# Designing a minibinder against a Gordonia anti-sigma factor

Target, an anti-sigma factor from Gordonia (possibly one domain): MTDSDATSQLSIAGGTPTVLRVPAATDRLALVRALVETALYVDDWALDDVIDAKVAVDEICSQIISAAADGSSIELTLYLSSQGVIGEIRGELLGDVTLKQSTFGWRIVQTVTDTHTITYDEPGPDAASRGVVIAFSKFRR

Starting minibinder: SRSVRRFVDRALRQLDAALAELGGPSPEFVAEARSRFAHRLRVYGDQLTPDDVRRYIREFREIVASH

All structures and binding outcomes here are computed predictions, and none has been measured.

## Along the binder's second and third helices

Does predicted binding survive Ala38 to Glu, at a position in binder helix 2 with no steady target contact? Yes, it is about the same, and the starting design remains the baseline. The glutamate finds no lasting partner either, which probably explains why the added charge matters so little.

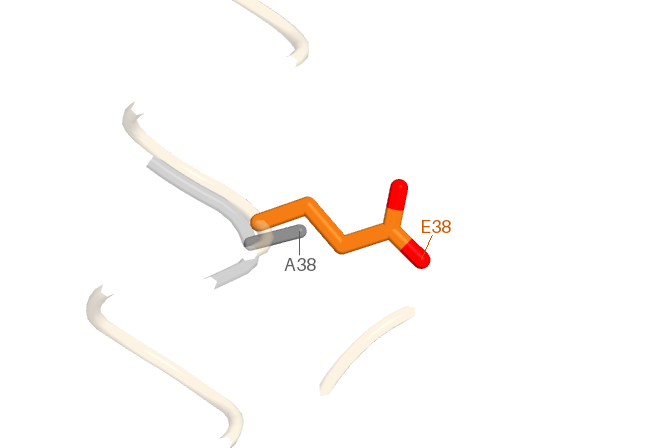
Binder Ala38 to Glu, with the old side chain gray and the new one orange; target residues, blue in close-ups, are too distant to appear here. Here and below, any dashes link polar atoms that lie close in one sampled model; only those that persist from model to model count as bonds in the text.

How does a variant with Phe29 to Ala and Glu59 to Asn compare with the baseline? Binder Phe29, in helix 2, rests against target Phe104, and binder Glu59, in helix 3, against target Thr111. Predicted affinity falls far short. The asparagine still reaches Thr111, but the alanine only grazes Phe104. Lost aromatic packing is a plausible cause, though neither substitution is tested alone.

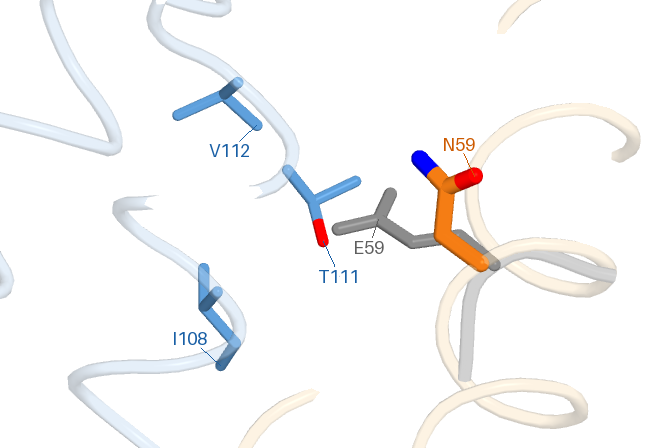
Binder Glu59 to Asn beside target Ile108, Thr111 and Val112.

Following Arg55 to Lys and Val64 to Trp in helix 3, how does the binder fare? The arginine forms a salt bridge with target Asp48, while the valine just brushes target Phe104. The variant is predicted to bind far worse. Lysine keeps the bridge, and tryptophan has no steady target contact. These small changes do not explain so large a loss.

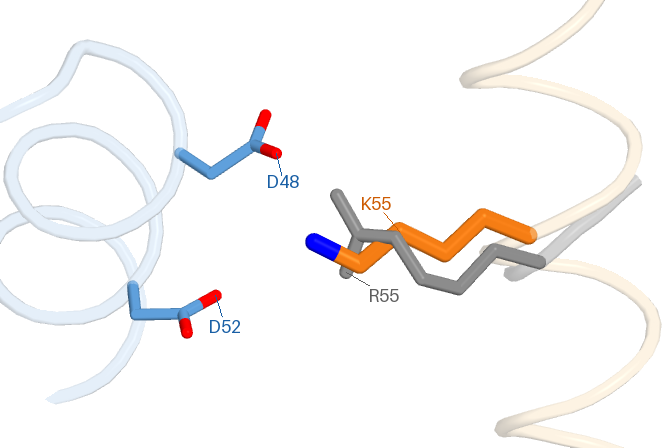
Binder Arg55 to Lys near target Asp48 and Asp52.

Would you regret ordering a binder with Arg36 to Asn, Leu48 to Phe, Phe60 to Ile and Ile63 to Leu? Arg36, in helix 2, pairs with target Glu59 and lies over target Phe104, Gly105 and Ile108. Loop residue Leu48 grazes target Ile51. In helix 3, Phe60 and Ile63 both meet target Phe104 and Ile108, with Ile63 also reaching target Arg107.

Probably, since predicted binding gets far worse. The salt bridge becomes a hydrogen bond, the loop phenylalanine has no steady partner, and binder positions 36, 60 and 63 all lose target Ile108. Uncovering that hydrophobic side chain may account for the drop.

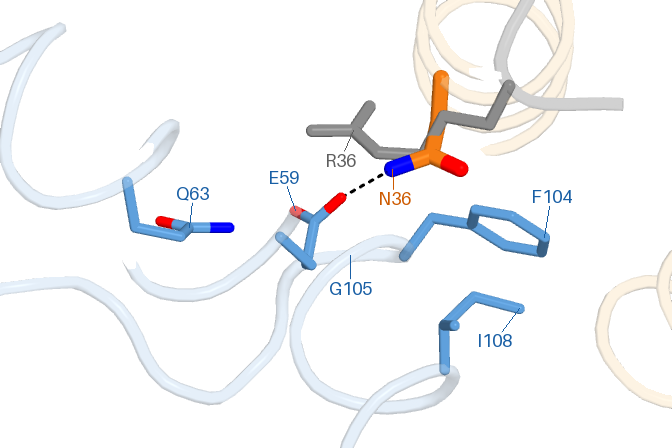
Binder Arg36 to Asn with target Glu59, Phe104, Gly105 and Ile108.

## Around target Val55 and Asp58

Does predicted binding survive Arg40 to Tyr, Asp52 to Glu, Ile57 to Leu and Ile63 to Val? Binder Arg40, in helix 2, touches target Val55. In binder helix 3, Asp52 sits near the like charge of target Asp48, Ile57 has no steady contact, and Ile63 meets target Phe104, Arg107 and Ile108.

No, it weakens greatly. Tyrosine keeps Val55 and hydrogen-bonds to target Glu59, but the new glutamate presses against Asp48, and the shorter valine loses Ile108. Repulsion and thinner packing could both contribute.

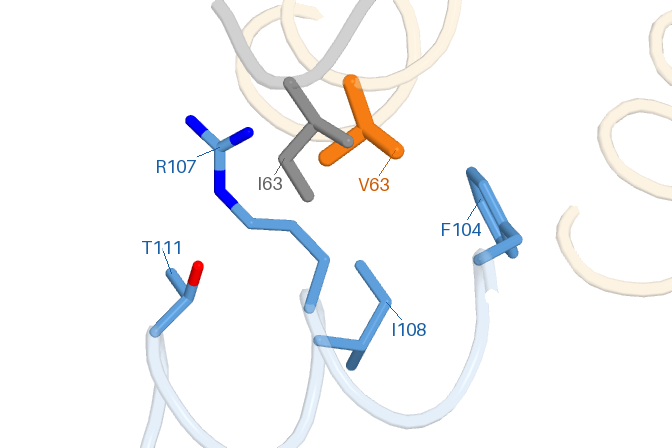
Binder Ile63 to Val with target Phe104, Arg107, Ile108 and Thr111.

How does a binder with Arg40 to Val, Tyr44 to Phe, Gln47 to Asp and Phe60 to Thr compare? In helix 2, Arg40 touches target Val55, Tyr44 covers target Ile51, Lys54 and Val55, and Gln47 hydrogen-bonds to target Glu37 while touching target Leu47. Phe60 spans target Phe104 and Ile108.

It falls far short in predicted affinity. Valine keeps Val55, phenylalanine trades Ile51 for target Arg33 and Asp58, and threonine loses Ile108. Aspartate gains a salt bridge to Lys54 but puts a negative charge beside Glu37, one possible cost among several.

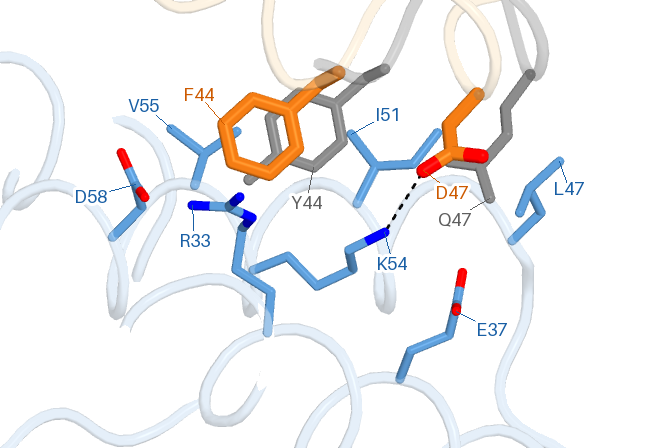
Binder Tyr44 to Phe and Gln47 to Asp with target Arg33, Glu37, Ile51, Lys54, Val55 and Asp58.

Following Leu22 to Ile and His39 to Lys, how does the binder compare? Leu22, in helix 1, has no steady target contact, and His39, in helix 2, hydrogen-bonds to target Asp58. The variant is predicted to bind better, and both substitutions enter the baseline. Lysine makes a salt bridge with Asp58, and binder Glu32 gains a hydrogen bond to the backbone of target Phe104. The charge pair is the likelier reason, although the isoleucine, still without a target partner, could act through the fold.

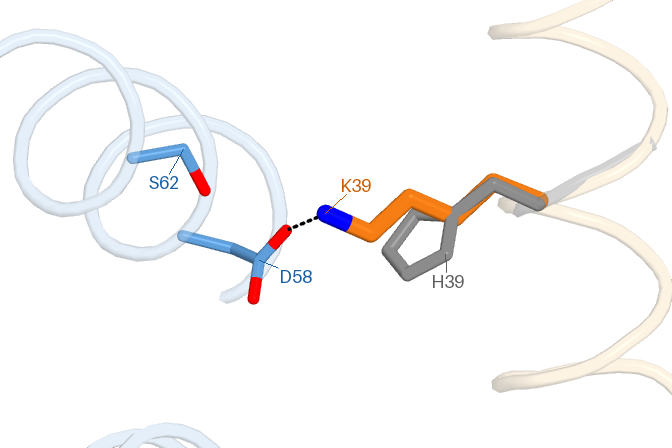
Binder His39 to Lys beside target Asp58 and Ser62.

## The target's Phe104 and Ile108 patch and the charged rim

Would you regret ordering Ser35 to Arg with Phe60 to Thr? Binder Ser35, in helix 2, has no steady partner, whereas binder Phe60 lies against target Phe104 and Ile108. Probably, as predicted binding gets far worse. Arginine adds no lasting contact, threonine reaches only Phe104, and binder Glu32 loses its backbone hydrogen bond. Removing the ring may leave Ile108 poorly covered in this baseline.

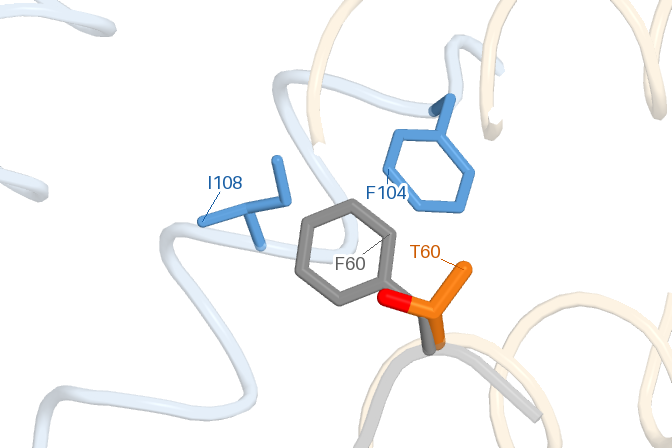
Binder Phe60 to Thr with target Phe104 and Ile108.

Does predicted binding survive Phe29 to Leu, Glu32 to Trp, Asp52 to Gly and Ile63 to Arg? Binder Phe29, Glu32 and Ile63 all touch target Phe104, while binder Asp52 lies near target Asp48. No, it weakens greatly, and the variant cannot be placed reliably on the target. Its contacts are therefore unknown, though a charge on a hydrophobic patch and a glycine within a helix are both plausible liabilities.

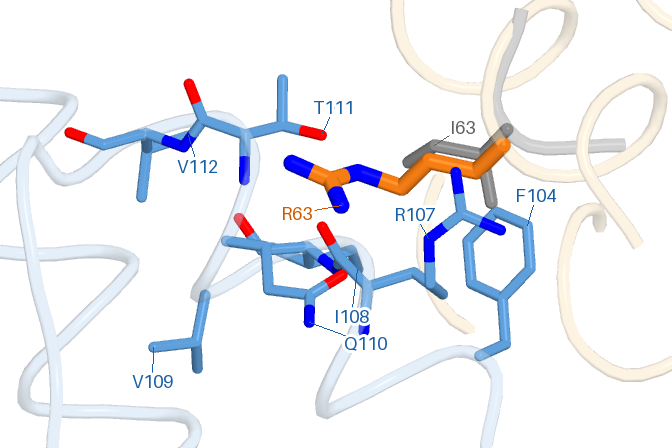
Binder Ile63 to Arg, laid onto the earlier design's pose, with target Phe104, Arg107, Ile108 and Thr111.

How does the variant with Arg36 to Phe and Gln47 to Glu measure up? Binder Arg36 pairs with target Glu59 and touches target Phe104 and Ile108, and binder Gln47 hydrogen-bonds to target Glu37. Predicted affinity falls far short of the baseline. The ring spreads over target Val55, Glu59, Phe104, Gly105 and Ile108 but cannot form the salt bridge. The glutamate faces Glu37 with a like charge, so repulsion is a suspect, though the two effects are not separated.

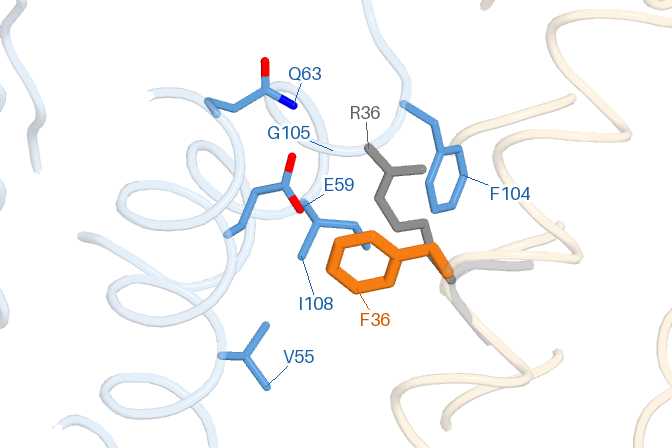
Binder Arg36 to Phe with target Val55, Glu59, Phe104 and Ile108.

Following Gln47 to Glu and Glu59 to Arg, how does the binder fare? Its Gln47 meets target Glu37 and Leu47, and its Glu59 touches target Thr111. It is predicted to bind far worse, with no dependable bound arrangement. Every variant with an acid at binder position 47 has now fared badly, which suggests repulsion from Glu37 without proving it.

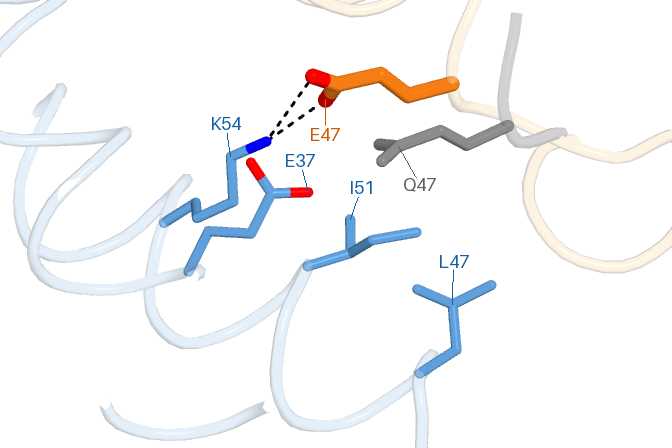
Binder Gln47 to Glu with target Glu37, Leu47, Ile51 and Lys54.

Would you regret ordering Lys39 to Arg with Phe60 to Tyr? Binder Lys39 pairs with target Asp58, and binder Phe60 covers target Phe104 and Ile108. Probably, because predicted binding gets worse. Both replacements keep those contacts, but the arginine approaches the positive charge of target Arg33, and binder Arg36 loses Ile108. Repulsion, or the cost of accommodating tyrosine's hydroxyl, may be responsible.

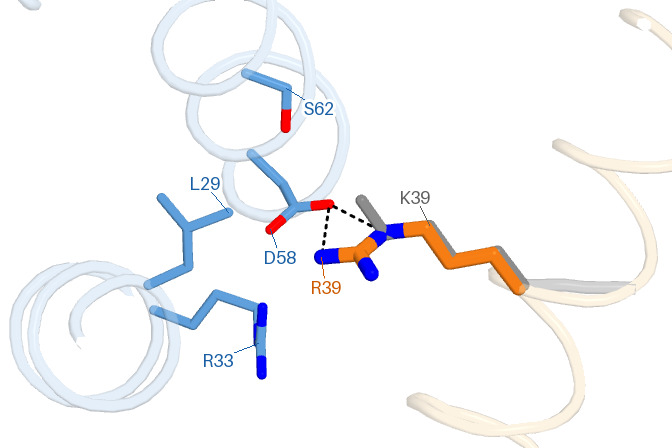
Binder Lys39 to Arg with target Leu29, Arg33, Asp58 and Ser62.

Does predicted binding survive Arg36 to Tyr, Arg40 to Met, Ile63 to Met and Ser66 to Glu? Binder Arg36 pairs with target Glu59 and shares target Phe104 and Ile108 with binder Ile63. Binder Arg40 touches target Val55, and Ser66, in binder helix 3, hydrogen-bonds to target Arg107.

No, it weakens. Binder Met63 adds target Thr111 and the glutamate forms a salt bridge with Arg107, but tyrosine trades the bridge to Glu59 for a hydrogen bond, and binder Met40 has no steady contact. The losses may outweigh the gains.

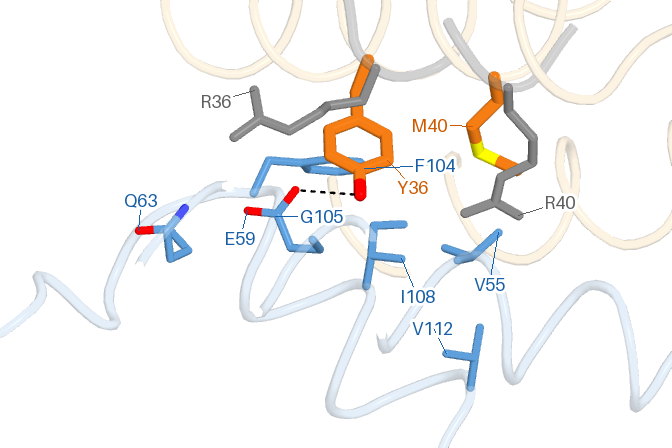
Binder Arg36 to Tyr and Arg40 to Met with target Val55, Glu59, Phe104 and Ile108.

How does a binder with Val30 to Ala, Arg36 to Phe, Glu59 to Arg and Phe60 to Thr compare? Its Val30, in helix 2, has no steady contact. Its Arg36 pairs with target Glu59 and, like its Phe60, touches target Phe104 and Ile108. Its own Glu59 meets target Thr111.

It outperforms the baseline in predicted affinity, and all four substitutions carry forward. Binder Phe36 covers target Glu59, Phe104, Gly105 and Ile108, while binder Arg59 keeps Thr111 and forms a salt bridge with target Asp52. Threonine touches only Phe104, and alanine has no steady partner. Binder Arg40 takes over target Asp58 from binder Lys39. Three of these substitutions appeared in losing variants, so context matters: the new ring may compensate for the one removed at position 60, and binder Gln47 is retained.

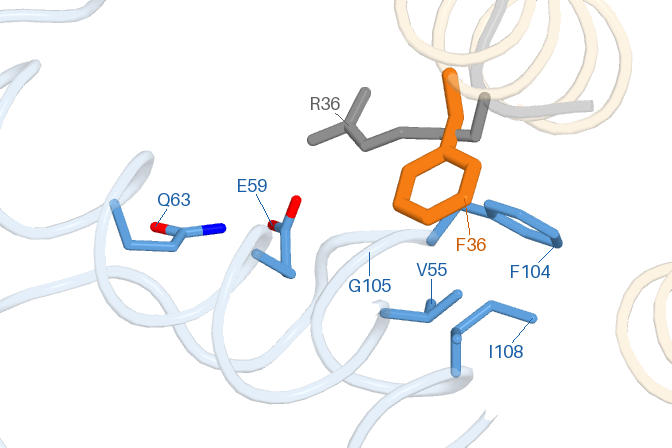
Binder Arg36 to Phe among target Glu59, Phe104, Gly105 and Ile108.

## Aliphatic side chains of binder helix 2

Following Ala33 to Val, at a binder position that touches target Phe104, how does the design fare? It is predicted to bind better and becomes the baseline. Valine stays against Phe104, while binder Arg59 gains target Val112 and binder Phe29 loses target Thr103. This lone substitution earns the credit, probably because the larger side chain fills space beside the target's ring.

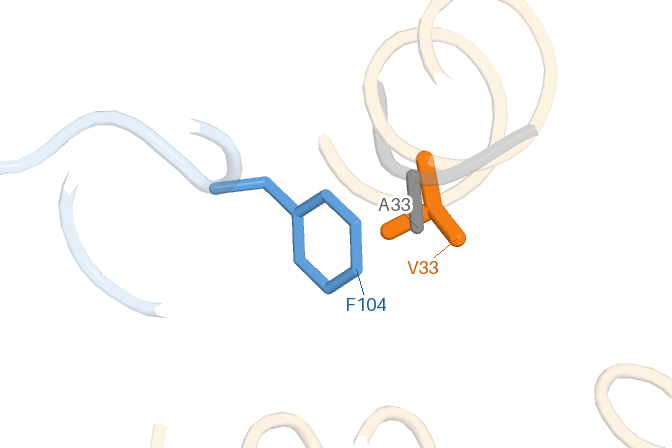
Binder Ala33 to Val beside target Phe104.

Would you regret ordering Leu41 to Met, at a binder position with no steady target contact? Probably, since predicted binding gets far worse and no trustworthy placement emerges, so leucine stays. Interface contacts do not explain this, though the leucine may help hold the binder's helices together.

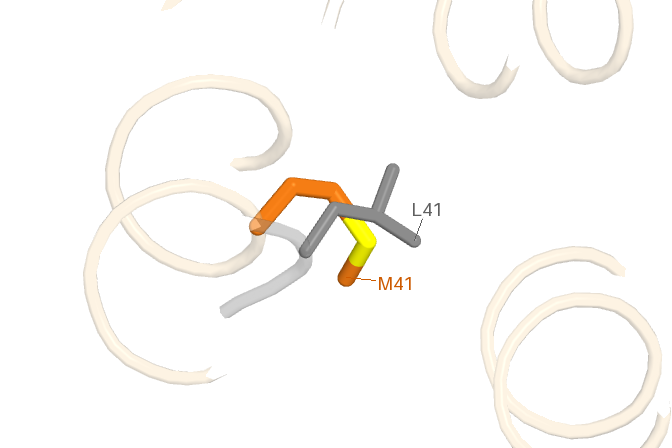
Binder Leu41 to Met, with no target residue close enough to draw.

## What this target wants from a binder

The best design carries Leu22 to Ile, Val30 to Ala, Ala33 to Val, Arg36 to Phe, His39 to Lys, Glu59 to Arg and Phe60 to Thr. It is predicted to bind far better than the start, with a confidently modelled interface.

Final sequence: SRSVRRFVDRALRQLDAALAEIGGPSPEFAAEVRSFFAKRLRVYGDQLTPDDVRRYIRRTREIVASH

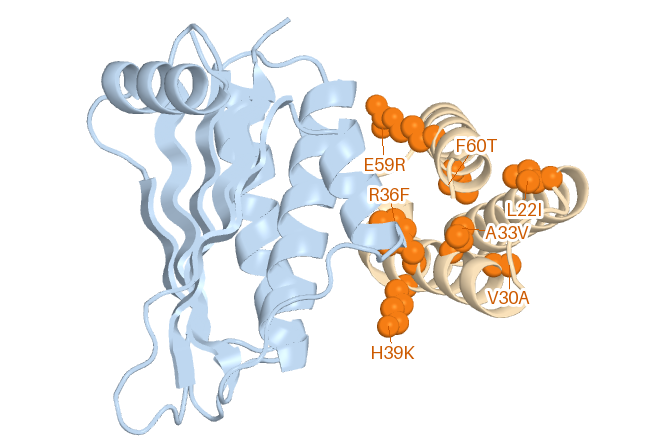
The final complex, with the target pale blue, the binder pale orange and side chains that differ from the start as orange spheres.

The predictions favor a largely hydrophobic enclosure for target Phe104, built from binder Phe29, Val33, Phe36, Phe37, Thr60 and Ile63, with binder Glu32 hydrogen-bonding to its backbone. Binder Phe36, Tyr56 and Ile63 cover neighboring target Ile108.

Around that patch, they favor positive side chains facing the target's acids: binder Arg40 with target Asp58 and Glu59, binder Arg55 with target Asp48 and Asp52, and binder Arg59 with target Asp52. Neutral polar groups complete the rim, with binder Gln47 now bonding to target Lys54 and binder Ser66 to target Arg107.

In the binder, the predictions argue against an acid at position 47, shrinking Phe29, replacing Ile63, or removing the ring at 60 without supplying one at 36. These cautions are inferred from combined substitutions. The case against methionine at 41 rests on a single substitution, and it shows that a residue without target contacts can still matter to predicted binding.